Biochemist: What is the starting design, and how does it sit on its target?

The target is delta-endotoxin CytB, from Dikarya: MANQKSTKFDNFSKLPSGLVHTSLEVTKYAGDYLKLEKDKSWYDWKSFKQSLDQYKGDDLTFDKYKEVTIDQHERTVQIMVDQIVKYLVDVLSIALGAAEIKALTATIQATFTTLKEKSSHGWLNFNKSSNGTNSSWEYRIQFAFPNPDIPDYFYALITTIKLEADITDESEWWGLVASSSKNFSAEIKAMELIVKEGFKDPNRK

The binder is a nanobody, numbered sequentially along its chain: QVQLVESGGALVQPGGSLRLSCAASGFTSEIVAVRWYRQAPGKEREWVAGMILVVNRISYEDSVKGRFTISRDDARNTVYLQMNSLKPEDTAVYYCNVKSRPNYWGQGTQVTVSS

Predicted structure:
Amino acid sequence: MANQKSTKFDNFSKLPSGLVHTSLEVTKYAGDYLKLEKDKSWYDWKSFKQSLDQYKGDDLTFDKYKEVTIDQHERTVQIMVDQIVKYLVDVLSIALGAAEIKALTATIQATFTTLKEKSSHGWLNFNKSSNGTNSSWEYRIQFAFPNPDIPDYFYALITTIKLEADITDESEWWGLVASSSKNFSAEIKAMELIVKEGFKDPNRK
Amino acid sequence: QVQLVESGGALVQPGGSLRLSCAASGFTSEIVAVRWYRQAPGKEREWVAGMILVVNRISYEDSVKGRFTISRDDARNTVYLQMNSLKPEDTAVYYCNVKSRPNYWGQGTQVTVSS
């Protein structure tokens, strides 16, 4: 069987081995909705949601789509990470244990400081504002969480985060630490999927 | 043959209540979820409320939470959406969706909230 490895943007915490292949199918499916144009890229949430609505199988459904913008003036990376994590936990329909919250927090913190790597499951886009005073990273992260009461199923959190700050030099993003303070903005879009073992990406063969 | 029959849409004043019904019949595969969507003129269809049967979860879009209640009557194989404290922005065609194999949609029922 193929090796199942998560990236810095993905965390398949505690999935039973029988669900790992199915979780990769979800990753592939969600990844089909990246749009690439000449000097732009974005995640096509509209098409993804339409595809989910039209999906004919009974092995994937979804709960709700949520989006929010969180703005903080002169606040630390740590504060922004905590607020993003709190929001993402609120999207989920299951309670997370301390280990899952720690893993989610570490992954979100890495998006401020170190995650500038492409992956087969991720997407990164750097932009400068039109007036040159701000810049942003936009990226896709997903997580998978098991449901021990229903072992053939897992929850997938699909999210995109556009993280913006008053930073004009791309390399300054790499120097951020938890105590770094900026005018941060996070645009978060998220959806919880309920997925059964055996789901396959409907867009690929 | 599978049938979904929606009913209960009407013209109502702001602050009023309606109950939508979605009667399901003819299903041979497991029903995984039942959902209500709505589409206002000129807008994209949006998810409103859902009941995911396999994990026994009920959830609502934020703007309707506390005002709308999804429920079902297993004996009648019917799903309901109780809508209270209706607002003009709730005006839309409401669609029932049953997630099974395959995914089924109802024909829609019109809800109009107008003073």

Structural biologist: All structures and outcomes here are computed, and none is measured. The nanobody covers the target's strand from Leu60 to Lys66 and the preceding loop. CDR1 and CDR2 meet the strand, with CDR2 also reaching the target's Ser93, Tyr153 and Ile194. CDR3 lies along the loop, while the framework's Glu44 pairs with the target's Lys46.

Biochemist: Taking this as the incumbent, does the Glu30Trp variant gain or lose predicted affinity?

Structural biologist: It loses affinity in the prediction. Glu30 in CDR1 has no steady target contact, and with tryptophan the binder has no reliable placement. The contacts don't explain why.

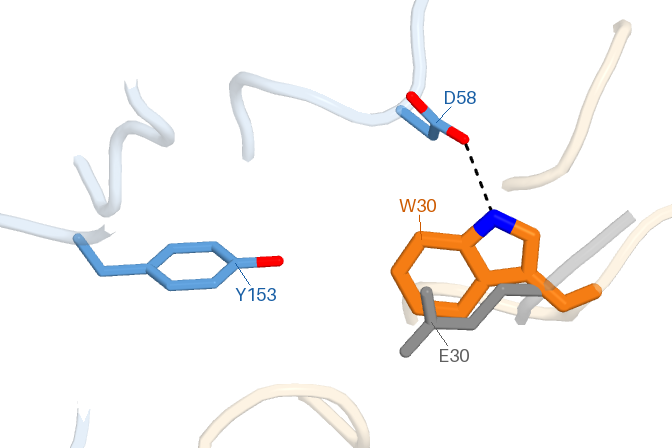
Glu30Trp near the target's Asp58 and Tyr153, with the old side chain gray, the new one orange and target residues blue. Each close-up shows one of several predicted models, with close polar atoms joined by dashes; the description keeps to bonds found in a majority of the models.

Biochemist: Is Arg35Leu/Lys99Asn expected to increase affinity?

Structural biologist: No, a decrease is expected. Arg35 in CDR1 hydrogen-bonds to the target's Thr61 and rests against Phe62, while Lys99 in CDR3 bonds to the backbone of Tyr55, Gly57 and Leu60. The variant's pose is uncertain. Shorter side chains probably cannot supply those bonds, though neither replacement can be blamed alone.

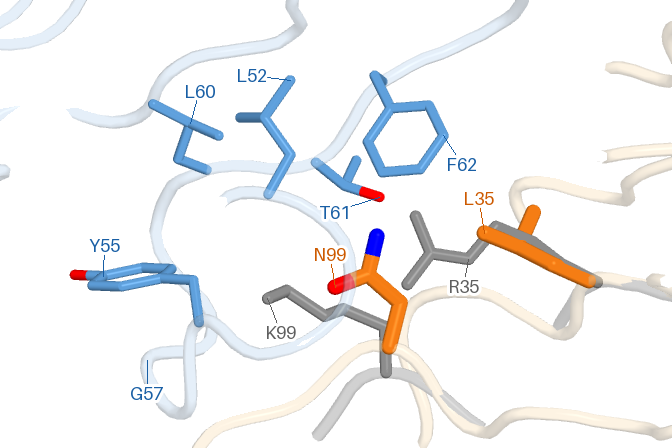
Arg35Leu/Lys99Asn laid onto the earlier pose, beside the target's Tyr55, Gly57, Leu60, Thr61 and Phe62.

Biochemist: Could Asn103Leu give a tighter modelled hold?

Structural biologist: No, the modelled hold stays similar, and the incumbent remains. This CDR3 position trades a hydrogen bond to the backbone of the target's Asp53 for packing against Gln54, so the bond seems replaceable.

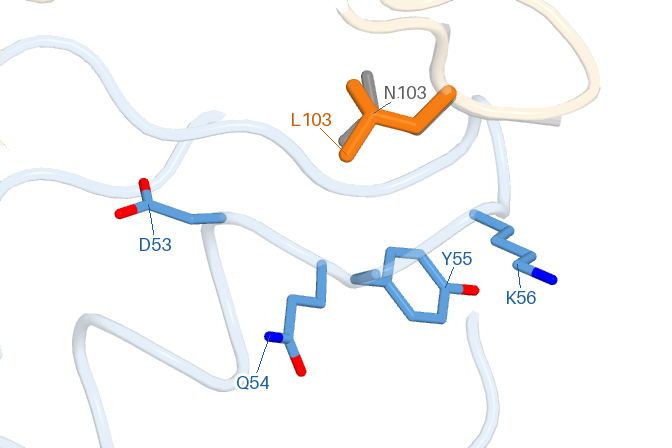
Asn103Leu beside the target's Asp53 and Gln54.

Biochemist: Is Asn103Glu a predicted improvement?

Structural biologist: No, it's a predicted step backward, with no dependable pose. Since leucine manages without the asparagine's bond, the likelier trouble is negative charge near the target's Asp53.

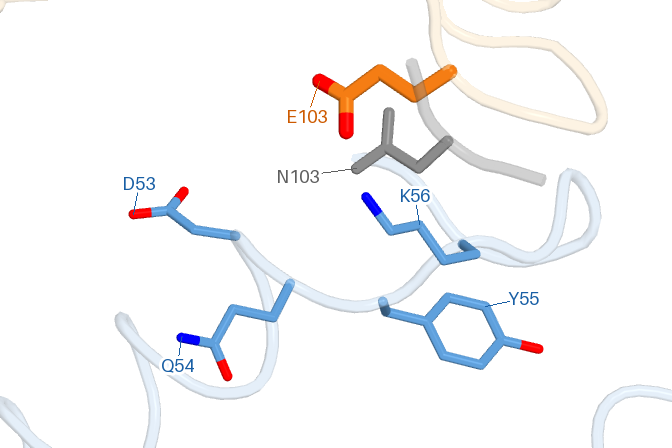
Asn103Glu beside the target's Asp53 and Gln54.

Biochemist: Would you expect Ala33Val to loosen the hold?

Structural biologist: Yes, it is predicted to loosen. Ala33 in CDR1 only grazes the target's Thr61, and the valine variant finds no settled position. There may be too little room for a branched side chain.

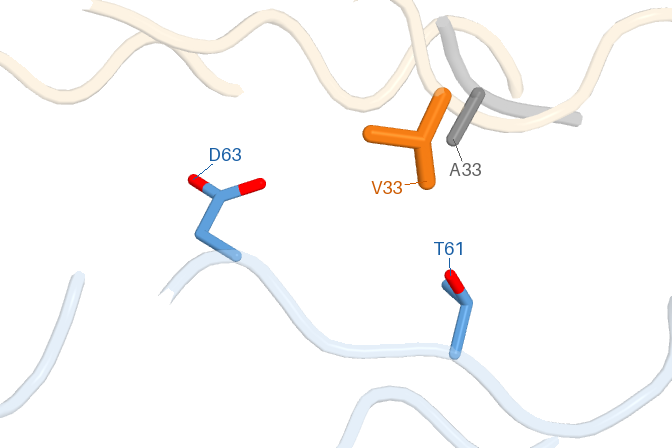
Ala33Val near the target's Thr61 and Asp63.

Biochemist: How is Arg101Ser predicted to bind compared with the incumbent?

Structural biologist: More tightly in the model, so it becomes the incumbent. Arg101 in CDR3 lies against the target's Asp58 and forms a salt bridge with it, whereas serine just brushes Lys56 and Asp58. Losing a bridge doesn't explain a gain, but removing bulk and positive charge near Lys56 may help.

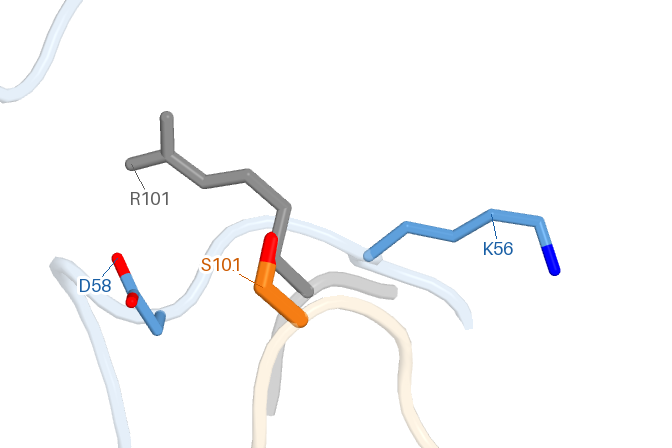
Arg101Ser beside the target's Lys56 and Asp58.

Biochemist: Does Arg35Ile/Ser59Gln gain or lose computed affinity?

Structural biologist: It loses a great deal of computed affinity. Arg35 bonds to the target's Thr61, and Ser59 in CDR2 to Asp63, but the variant has no trustworthy pose. Isoleucine's side chain cannot hydrogen-bond and glutamine may be too long, so either could be responsible.

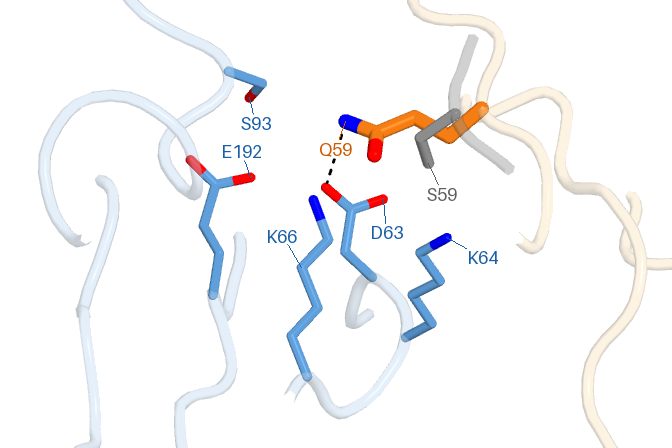
Ser59Gln near the target's Asp63, Lys64 and Lys66.

Biochemist: Is Val54Ala/Ser59Lys expected to raise affinity?

Structural biologist: No, a large decrease is expected, and the docking is uncertain. Val54 in CDR2 leans on the target's Tyr153, and alanine offers less surface. Lysine could in principle pair with Asp63, but may not fit where serine does. Their effects can't be separated.

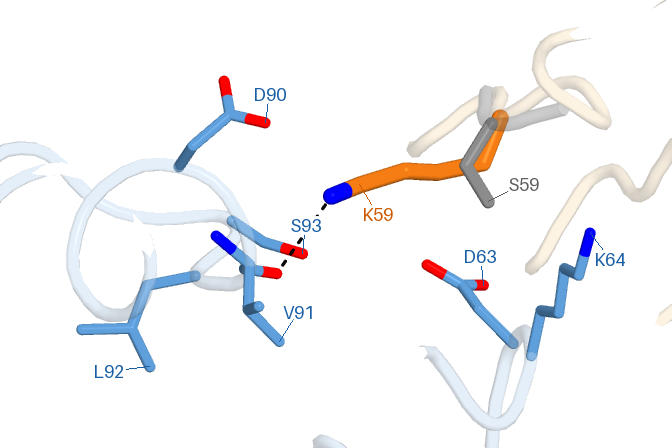
Ser59Lys near the target's Asp63, Lys64 and Ser93.

Biochemist: Could Ser100Tyr tighten the predicted hold?

Structural biologist: No, the predicted hold is looser. At this CDR3 position, serine and tyrosine both merely skim the target's Lys56, Gly57 and Asp58. The ring adds no useful contact, and the loss has no evident cause at the interface.

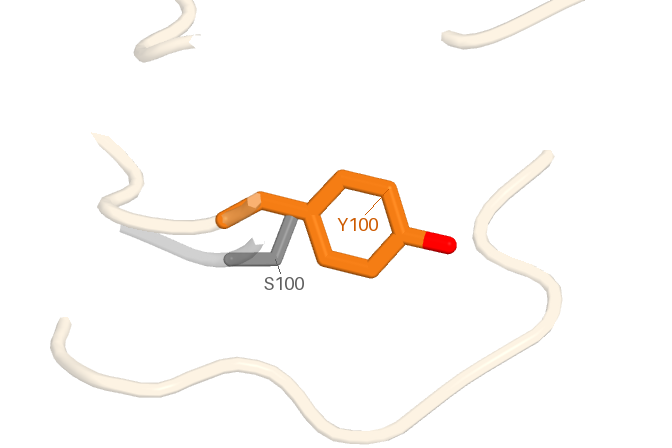
Ser100Tyr, with no target residue close enough to be drawn.

Biochemist: Is Val54Phe an improvement in the model?

Structural biologist: No, the model makes it a large step backward. Valine's contact with the target's Tyr153 gives way to an unresolved pose. Both side chains are hydrophobic, which suggests the ring is too big for this spot.

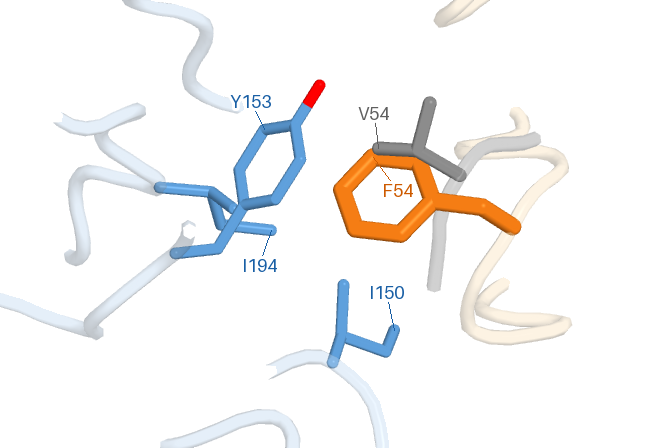
Val54Phe near the target's Ile150, Tyr153 and Ile194.

Biochemist: Would you expect Ser100Phe to loosen the hold?

Structural biologist: Yes, the predicted hold loosens greatly. Serine's faint contact with the target loop is replaced by no reliable docking at all. Taken with tyrosine, this suggests an aromatic ring here disturbs CDR3's shape.

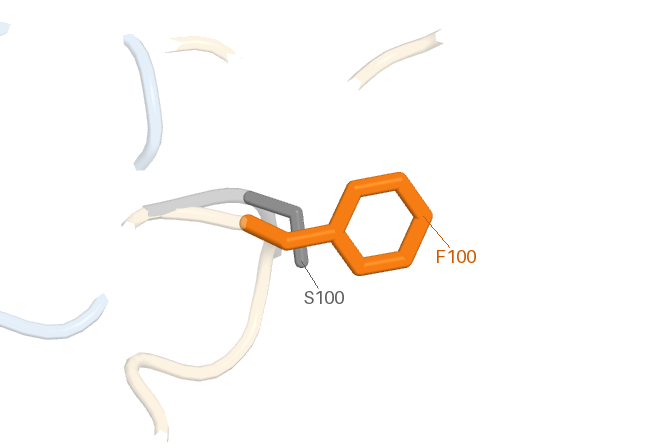
Ser100Phe, with no target residue near enough to be shown.

Biochemist: How does Ala33Met compare in predicted binding?

Structural biologist: It is predicted to bind far more weakly, and its placement is doubtful. As with valine, a side chain larger than alanine may crowd the approach to the target's Thr61.

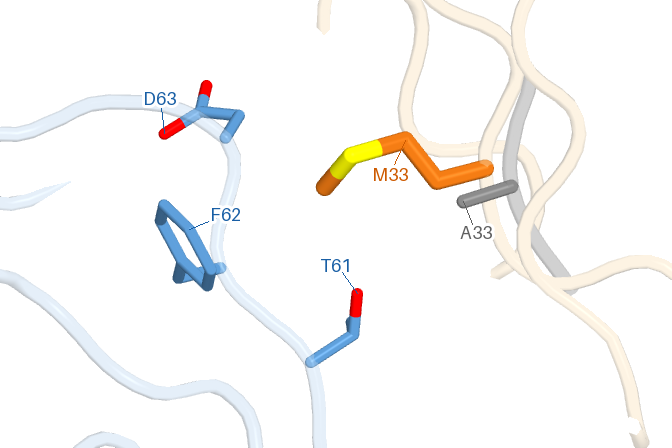
Ala33Met beside the target's Thr61, Phe62 and Asp63.

Biochemist: Does Pro102Glu gain or lose modelled affinity?

Structural biologist: It gains a great deal in the model and becomes the incumbent. Proline in CDR3 rests on the target's Lys56, and glutamate keeps that contact while adding a salt bridge. The binder's Ser101 also gains a backbone-to-backbone hydrogen bond with Gly57, and Ser59 now touches Lys64. Charge pairing and a freer backbone plausibly outweigh the losses: Tyr37's bond to the target's Asp53, Glu44's bridge to Lys46 and Lys99's packing on Thr61.

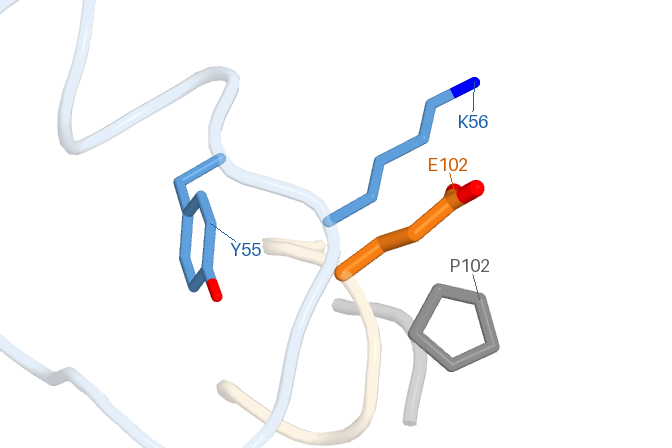
Pro102Glu beside the target's Tyr55 and Lys56.

Biochemist: Is Arg57Val/Ser100Thr expected to increase affinity?

Structural biologist: Yes, an increase is expected, and this becomes the incumbent. In CDR2, valine keeps arginine's contact with the target's Ser93 and adds Tyr155, a suitable partner for a nonpolar side chain. Threonine, like serine, hardly meets Gly57 and Asp58. Elsewhere, the binder's Glu44 regains its bridge to Lys46, Ser101 settles against Gly57, and Arg35 loses its bond to Thr61. The credit belongs to the pair.

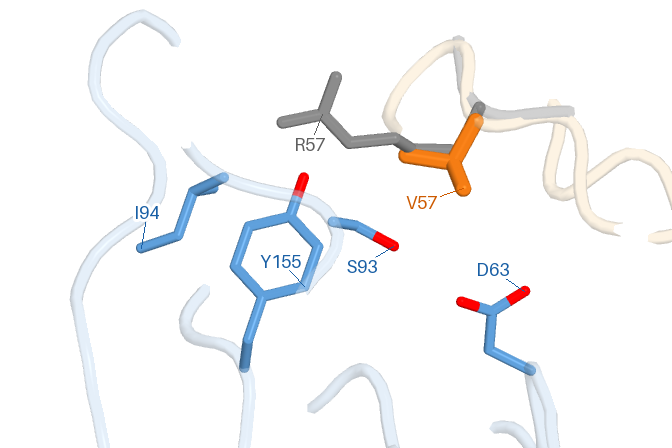
Arg57Val near the target's Ser93 and Tyr155.

Biochemist: Could Ile52Trp give a tighter computed hold?

Structural biologist: No, a much looser one is computed. Tryptophan in CDR2 keeps isoleucine's contacts with the target's Thr61, Asp63 and Ile194, and even bonds to the backbone of Phe62. But the binder's Val32 loses contact with Thr61, Arg35 stops packing against Phe62, and Ser59 loses its bond to Asp63. The bulky ring probably pushes its neighbours off the strand.

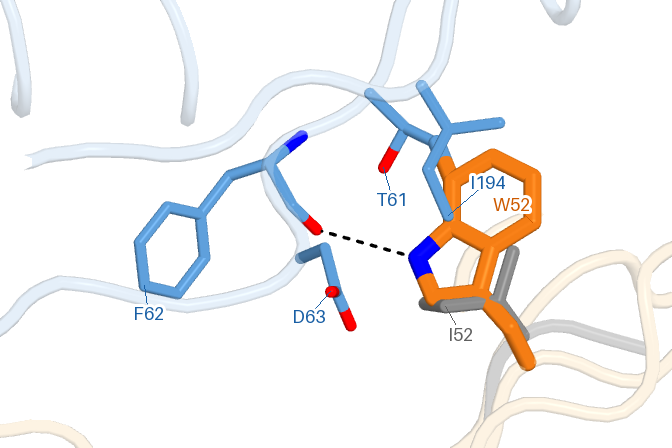
Ile52Trp among the target's Thr61, Phe62, Asp63 and Ile194.

Biochemist: Is Arg35Pro a predicted improvement?

Structural biologist: No, it's a large predicted step backward, without a credible pose. In the incumbent, Arg35 lies against the target's Phe62 and bonds to its backbone. Proline lacks that reach and any hydrogen-bond donor, and may also distort the binder's own strand.

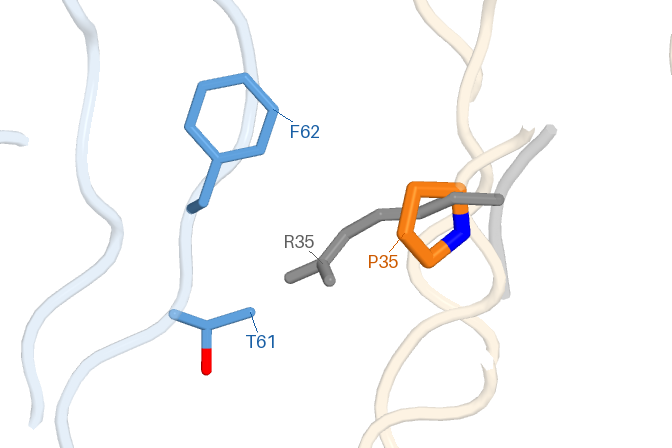
Arg35Pro laid onto the earlier pose, beside the target's Thr61 and Phe62.

Biochemist: Which design comes out best overall?

Structural biologist: The one carrying Arg57Val/Ser100Thr/Arg101Ser/Pro102Glu, which is predicted to bind far better than the start, with a confidently modelled interface.

Its sequence is: QVQLVESGGALVQPGGSLRLSCAASGFTSEIVAVRWYRQAPGKEREWVAGMILVVNVISYEDSVKGRFTISRDDARNTVYLQMNSLKPEDTAVYYCNVKTSENYWGQGTQVTVSS

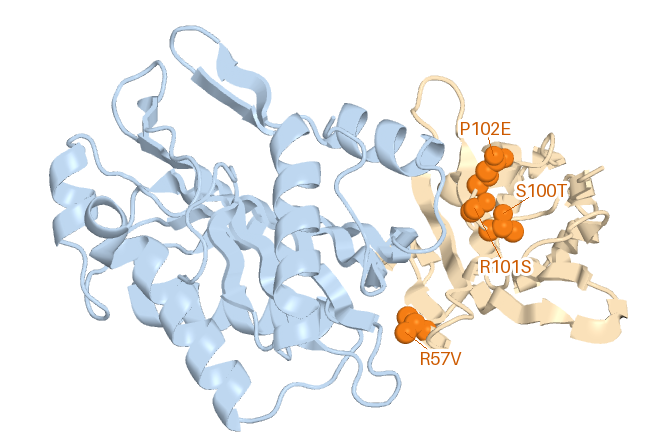
The final complex, with the target pale blue, the binder pale orange and side chains that differ from the start as orange spheres.

Biochemist: So what does this target want from a binder?

Structural biologist: Along the target's strand, the predictions favor long Arg35 reaching Phe62, small Ser59 bonding to Asp63, and Trp47 against Phe62 and Lys64. They favor medium-sized aliphatic side chains at binder positions 52, 54, 55 and 57, facing the surface around the target's Tyr153, Tyr155 and Ile194. At the edges, the binder's Glu44 and Asp62 pair with Lys46 and Lys66.

In CDR3, they favor Lys99 bonding to the target loop's backbone, small residues at 100 and 101, and asparagine or leucine at 103. Glutamate at 102 brings the largest predicted gain, though its bridge to Lys56 is not among the final model's main contacts.

They disfavor enlarging Ala33, putting aromatic rings at 30, 52, 54 or 100, placing glutamate at 103, and removing Arg35. Here a close fit appears to matter more than added bulk.